Researcher: The target is a DUF2513 domain-containing protein from Bacillus: MKLNQDCVRNLLLTIEENLSYPGRLTLQELKDSPRLKDFSEKDIIYTMDTLADAGHIELTFPSLGKNVSRMTFNGHSLLDNIRDDKIWAETKNAAAKVAGASFAVLSDIAAEFIKKKVGLS

The starting minibinder is: DREEDLMQLEIMEAFAKLIKATRKFAEAVRKADGGGGRDEEEEEKEKKKLLKYFNNFLKVAEKFAEYKEEEEEEEEDQ

Modelled complex:
Amino acid sequence: MKLNQDCVRNLLLTIEENLSYPGRLTLQELKDSPRLKDFSEKDIIYTMDTLADAGHIELTFPSLGKNVSRMTFNGHSLLDNIRDDKIWAETKNAAAKVAGASFAVLSDIAAEFIKKKVGLS
Amino acid sequence: DREEDLMQLEIMEAFAKLIKATRKFAEAVRKADGGGGRDEEEEEKEKKKLLKYFNNFLKVAEKFAEYKEEEEEEEEDQ
């Protein structure tokens, strides 16, 4: 199972928009949300599990259910960094290049990006 | 691969921070060209932040590259 990058961003946005304090969001509420309705249940569950493992959200497990109970500080930080559409597009493009790339290539990609944005080419 | 996906999430966050810092530095550079002494101090502050996030991205990317090399060696041995 592979992590769907757009599902990550859309899940965080959905939590920010819909999770009250105190409160929780059920898996069904997530599946029915406008930002997540086009993702499979498997993608949503895998994304929830991965973000929880990385420390961005907290989950609770009432009976056989799975709920989001909180977005952590690190979750808010991630969302703030990827919320902008231009940053998100560039982040996805860089992530695609990282797969299978050597450290030297990754270092060159980051350096070239900085040079272009600062105008030091 | 769960560990790979966790590392990719870490890389995505590190790169997004780098992009944001780069934009802030570029903005500070444009303001300093307007000729203010305080703008030069702000430019230097944003440059230091950019270098910090650049180094952090390199550290995270190196960890991922090492993981991928180990994974490929294991697959060849199987």

How does it sit on the target?

Modeller: The prediction cannot place it with confidence. All structures and binding effects here come from a structure prediction model, not from laboratory measurements. Each mutant is compared with the template, the best binder so far.

Researcher: What do E62R and Q68's introduction through K68Q do in helix 2?

Modeller: This mutant is far superior by the score and becomes the template. The binder now has a defined position, with Arg62 resting on target Phe103 and Gln68 grazing the target's Ala99–Ala101 loop. Arginine can lie against an aromatic ring, which may help, but neither mutation can be credited alone.

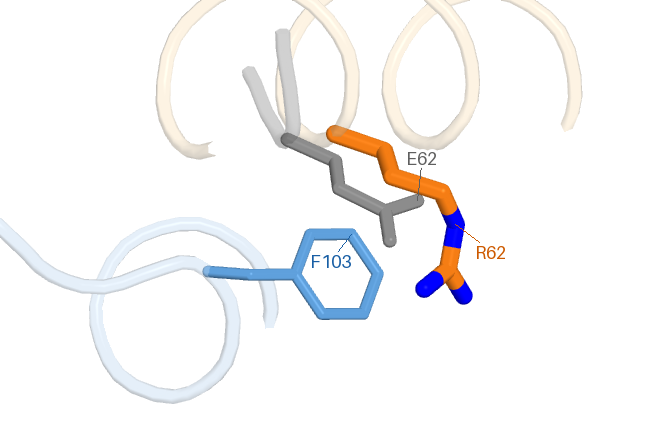
E62R beside target Phe103, with the old side chain gray, the new one orange and target residues blue. Throughout, dashed lines are the polar contacts of just the one model drawn; the text follows the consensus of the predictions, so the two can differ.

Researcher: And K20R, in helix 1?

Modeller: It is superior by the score and is carried forward. Lys20 touches target Asn81 and Ile87, whereas Arg20 here touches only Ile87. Elsewhere, binder Ile11 gains target Leu106 and binder Phe15 gains target Val98, so the benefit may come indirectly from better hydrophobic packing.

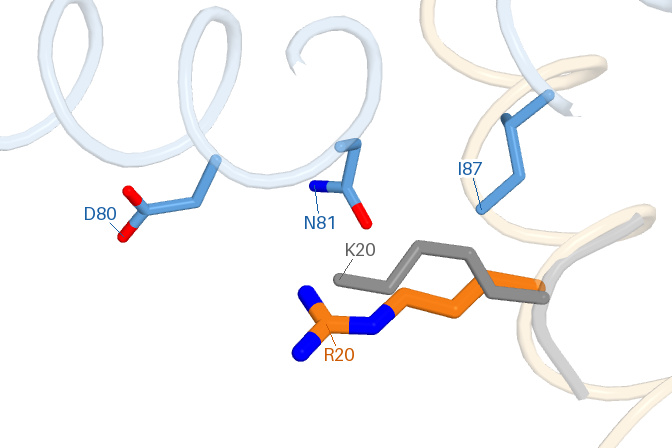
K20R with target Asp80, Asn81 and Ile87.

Researcher: What about R23Y in helix 1 with F57Y in helix 2?

Modeller: The pair is superior by the score, and both join the template. Arg23 touches target Lys86 and Ile87 and forms a salt bridge with Glu90, but sits near the target's positive Lys117. Tyr23 packs against all four plus Phe113, and hydrogen-bonds to Glu90. Tyr57 keeps phenylalanine's contacts with target Leu106 and Ala110, adding a hydrogen bond to the Leu106 backbone.

Reduced repulsion, broader packing and the added bond could each contribute, despite binder Leu6 and Leu9 losing target Thr50 and Leu3, respectively.

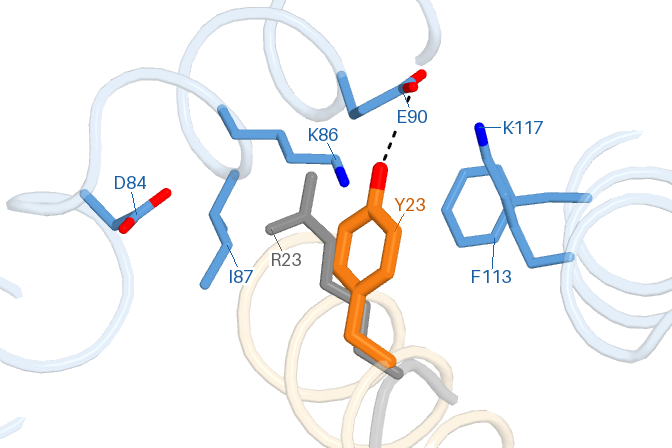
R23Y among target Lys86, Ile87, Glu90, Phe113 and Lys117.

Researcher: How does L6T fare, early in helix 1?

Modeller: It is about level by the score, so the template stays. Leu6 contacts target Asp53 and Ala54, while the shorter threonine reaches only Ala54. Binder Arg2 trades hydrogen bonds to target Thr50 and the Asp49 backbone for a salt bridge with Asp49, so gains may offset losses.

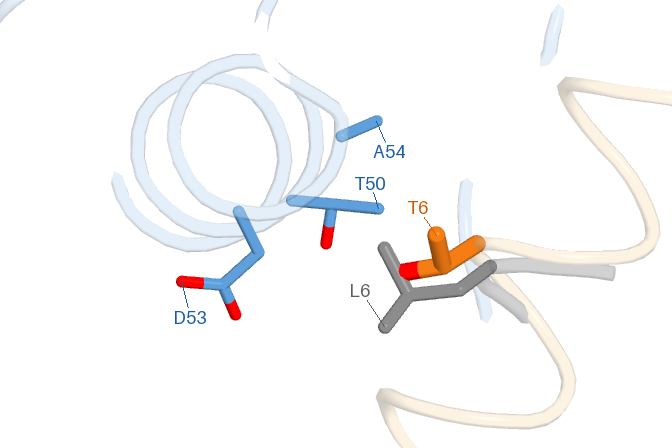
L6T with target Thr50, Asp53 and Ala54.

Researcher: Suppose L6T comes with D1S, in the N-terminal loop?

Modeller: The score is essentially unchanged, and neither is kept. Asp1 only brushes target Met1 and Tyr46, and Ser1 brushes Tyr46, suggesting little is at stake there. Thr6 again loses target Asp53.

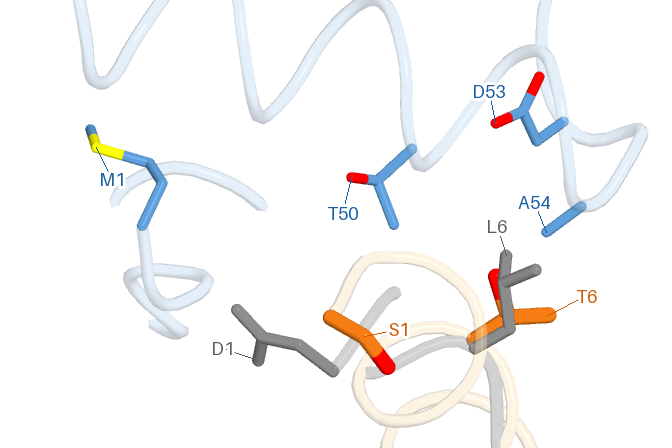
L6T and D1S with target Met1, Thr50, Asp53 and Ala54.

Researcher: And L6T with E10L, one helical turn along?

Modeller: This mutant roughly ties with the template, which stays. Glu10 has no stable partner, whereas Leu10 meets target Ala54, and Thr6 holds both target Asp53 and Ala54. Binder Phe15 loses target Val98, possibly cancelling any gain.

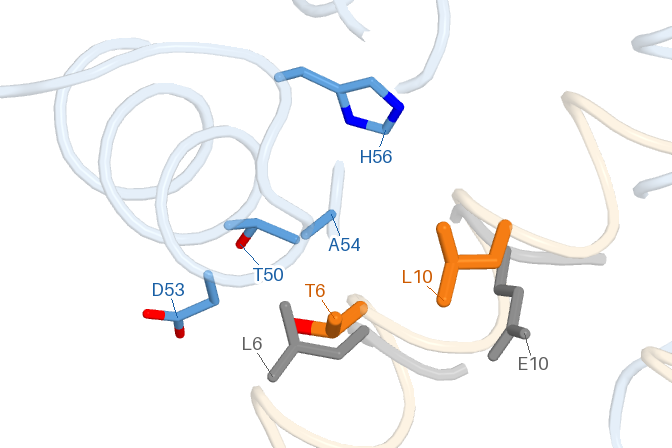
L6T and E10L with target Thr50, Asp53, Ala54 and His56.

Researcher: What does E10L do alone?

Modeller: It makes no real difference to the score and is left out. Leu10 merely skims target Ala54, probably burying too little surface to improve on glutamate.

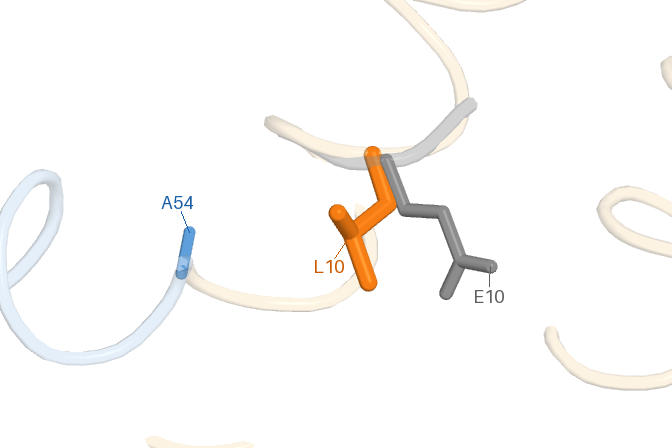
E10L beside target Ala54.

Researcher: How about L6T with K17R, also in helix 1?

Modeller: The result is comparable by the score, so neither is adopted. Lys17 lightly touches target Ser77 and Asn81, while Arg17 hydrogen-bonds to Ser77. Thr6 keeps only target Ala54. The new bond brings no evident net benefit.

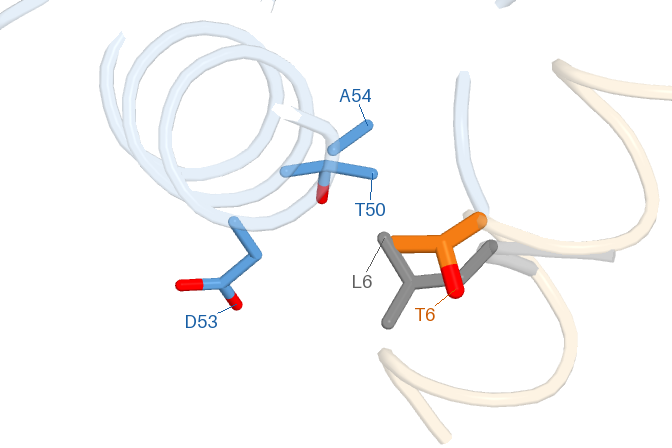
L6T near target Thr50, Asp53 and Ala54.

Researcher: What happens with Q8Y in helix 1 and F54L in helix 2?

Modeller: The score holds about steady, and the template remains. Gln8 grazes target Lys2, whereas Tyr8 lies against target Val98. Phe54 covers target Ala110 and Ile114, but the smaller leucine keeps only Ile114. Binder Tyr23 also loses its hydrogen bond to target Glu90, so opposing effects may balance.

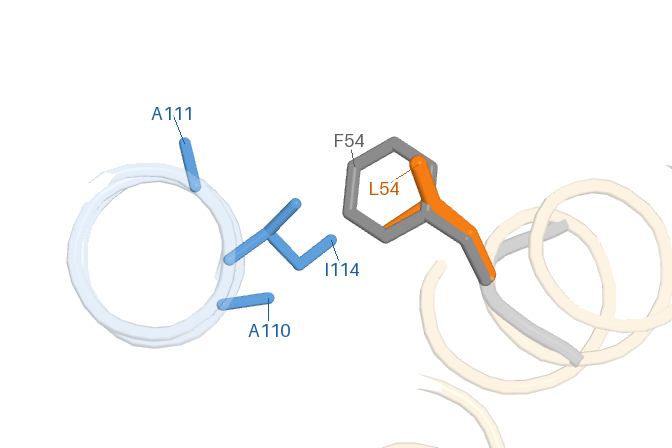
F54L with target Ala110, Ala111 and Ile114.

Researcher: And L58V with R62F, both in helix 2?

Modeller: That mutant is inferior by the score and is dropped. Leu58 spans target Phe103 and Ser107, while Val58 reaches only Phe103. Phe62 contacts target Phe103 as arginine does, and binder Phe15 loses target Val98. Valine's shorter reach and poorer fit to a helix could matter, as could losing arginine's charge, but the effects cannot be separated.

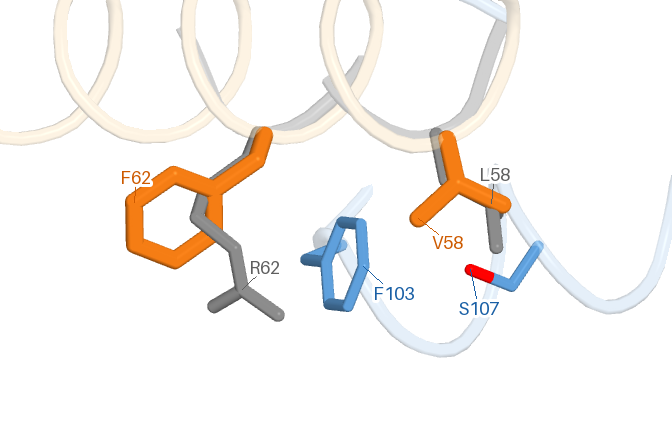
L58V and R62F with target Phe103 and Ser107.

Researcher: What about R20M, back in helix 1?

Modeller: It is on a par by the score, so arginine stays. In the current template, Arg20 hydrogen-bonds to target Asn81 and leans on Ile87. Methionine packs against both, suggesting that a long uncharged side chain can serve too.

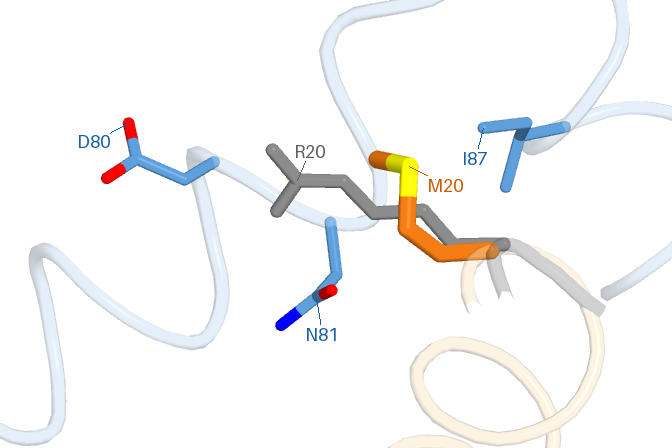
R20M with target Asp80, Asn81 and Ile87.

Researcher: How do Q8R and F25L fare in that helix?

Modeller: Together they leave the score much the same and are not kept. Position 8 exchanges a faint contact with target Lys2 for faint ones with Ala95, Val98 and Ala99. Leu25 meets target Val118 as Phe25 does, apparently preserving that hydrophobic contact.

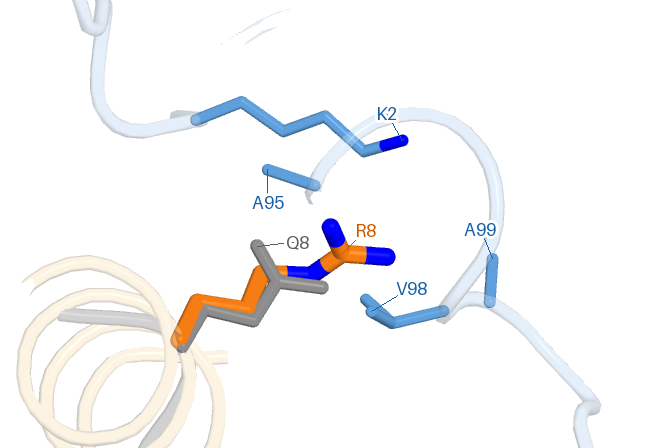
Q8R with target Lys2, Ala95, Val98 and Ala99.

Researcher: And F64R, in helix 2?

Modeller: It is about equal by the score, leaving the template in place. Both side chains rest on target Val98, so arginine's hydrocarbon stretch may substitute for the ring.

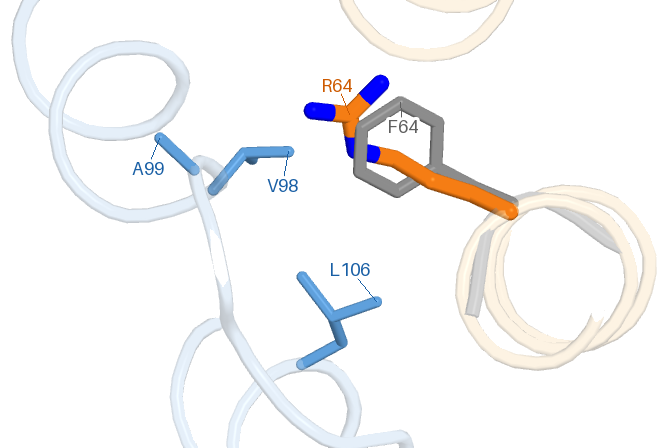
F64R with target Val98, Ala99 and Leu106.

Researcher: What about F64Y with nearby Q68N?

Modeller: The score hardly moves, and neither is retained. Tyr64 keeps target Val98 and hydrogen-bonds to the target's Gly100 backbone. Gln68 now bonds to the backbone of both target Gly100 and Ala101, while the shorter Asn68 bonds only to Ala101. The Gly100 bond effectively changes hands, which may explain the tie.

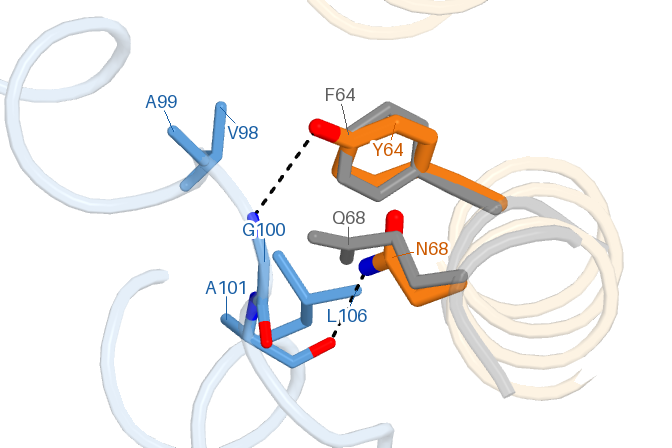
F64Y and Q68N with target Val98, Ala99, Gly100 and Ala101.

Researcher: How does L6T do with F25I, further along helix 1?

Modeller: By the score, this pair is inferior and is set aside. Thr6 loses target Asp53, while Ile25 retains phenylalanine's contact with target Val118. Since L6T alone is neutral, suspicion falls on F25I or the combination. The contacts don't explain the decline, though isoleucine's branching near the backbone might fit less well.

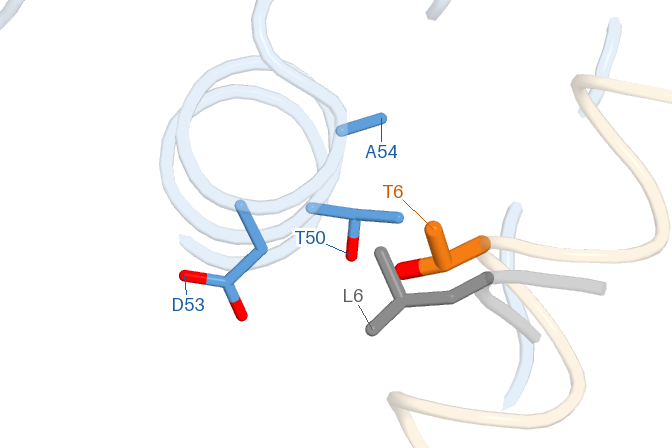
L6T alongside target Thr50, Asp53 and Ala54.

Researcher: And K17Q in helix 1 with Y57M in helix 2?

Modeller: This mutant is inferior by the score, so the template stands. Position 17 goes from brushing target Ser77 and Asn81 to brushing only Asn81. Met57 loses tyrosine's packing and backbone hydrogen bond at target Leu106 and scarcely reaches Ala110. Binder Phe15 also loses target Val98, and binder Gln68 its bond to target Gly100. Losing the tyrosine seems the likelier cause, though it is not isolated.

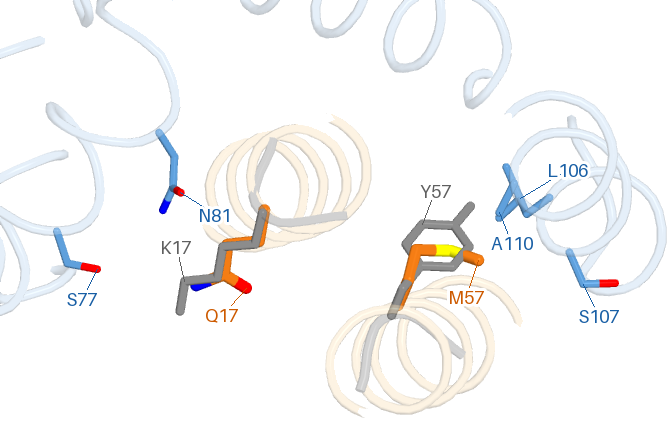
K17Q and Y57M with target Ser77, Asn81, Leu106 and Ala110.

Researcher: Which design is best overall?

Modeller: The one carrying K20R, R23Y, F57Y, E62R and K68Q. It is far superior to the start by the score, with a confidently predicted interface. Its sequence is: DREEDLMQLEIMEAFAKLIRATYKFAEAVRKADGGGGRDEEEEEKEKKKLLKYFNNYLKVARKFAEYQEEEEEEEEDQ

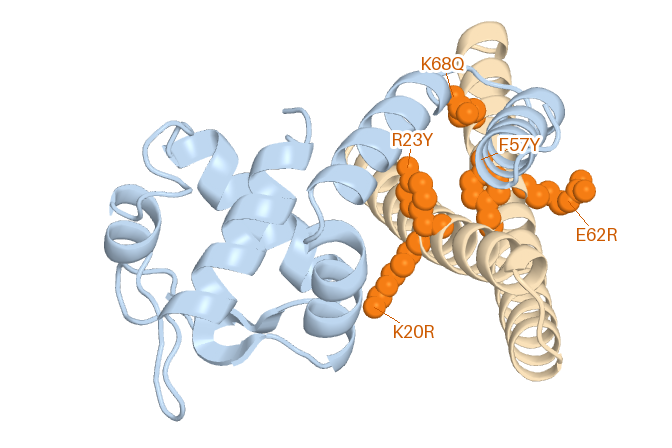
The final complex, with the target pale blue, the binder pale orange and the mutated side chains as orange spheres.

Researcher: What does this target want from a binder?

Modeller: The predictions favor two helices covering its hydrophobic surface. On helix 1, Ile11, Phe15, Leu18 and Ile19 supply nonpolar packing against target residues including Ile87, Val98, Leu106 and Ile114. On helix 2, Leu58, Ala61, Arg62 and Ala65 gather around target Phe103.

They also favor side chains that both pack and hydrogen-bond: binder Tyr23 at target Glu90, Tyr57 at target Leu106, and Gln68 at the target's Gly100 loop. Binder Arg2 and Asp5 add polar contacts to target Asp53 and Tyr46. Position 20 suits arginine or methionine, and position 64 accepts an aromatic ring or arginine, while the mutants at 1, 6, 8, 10 and 17 offer no gain.

The likely things to avoid, all inferred from paired mutations, are a positive charge beside target Lys117, isoleucine at binder position 25, methionine at 57, and valine at 58 together with phenylalanine at 62.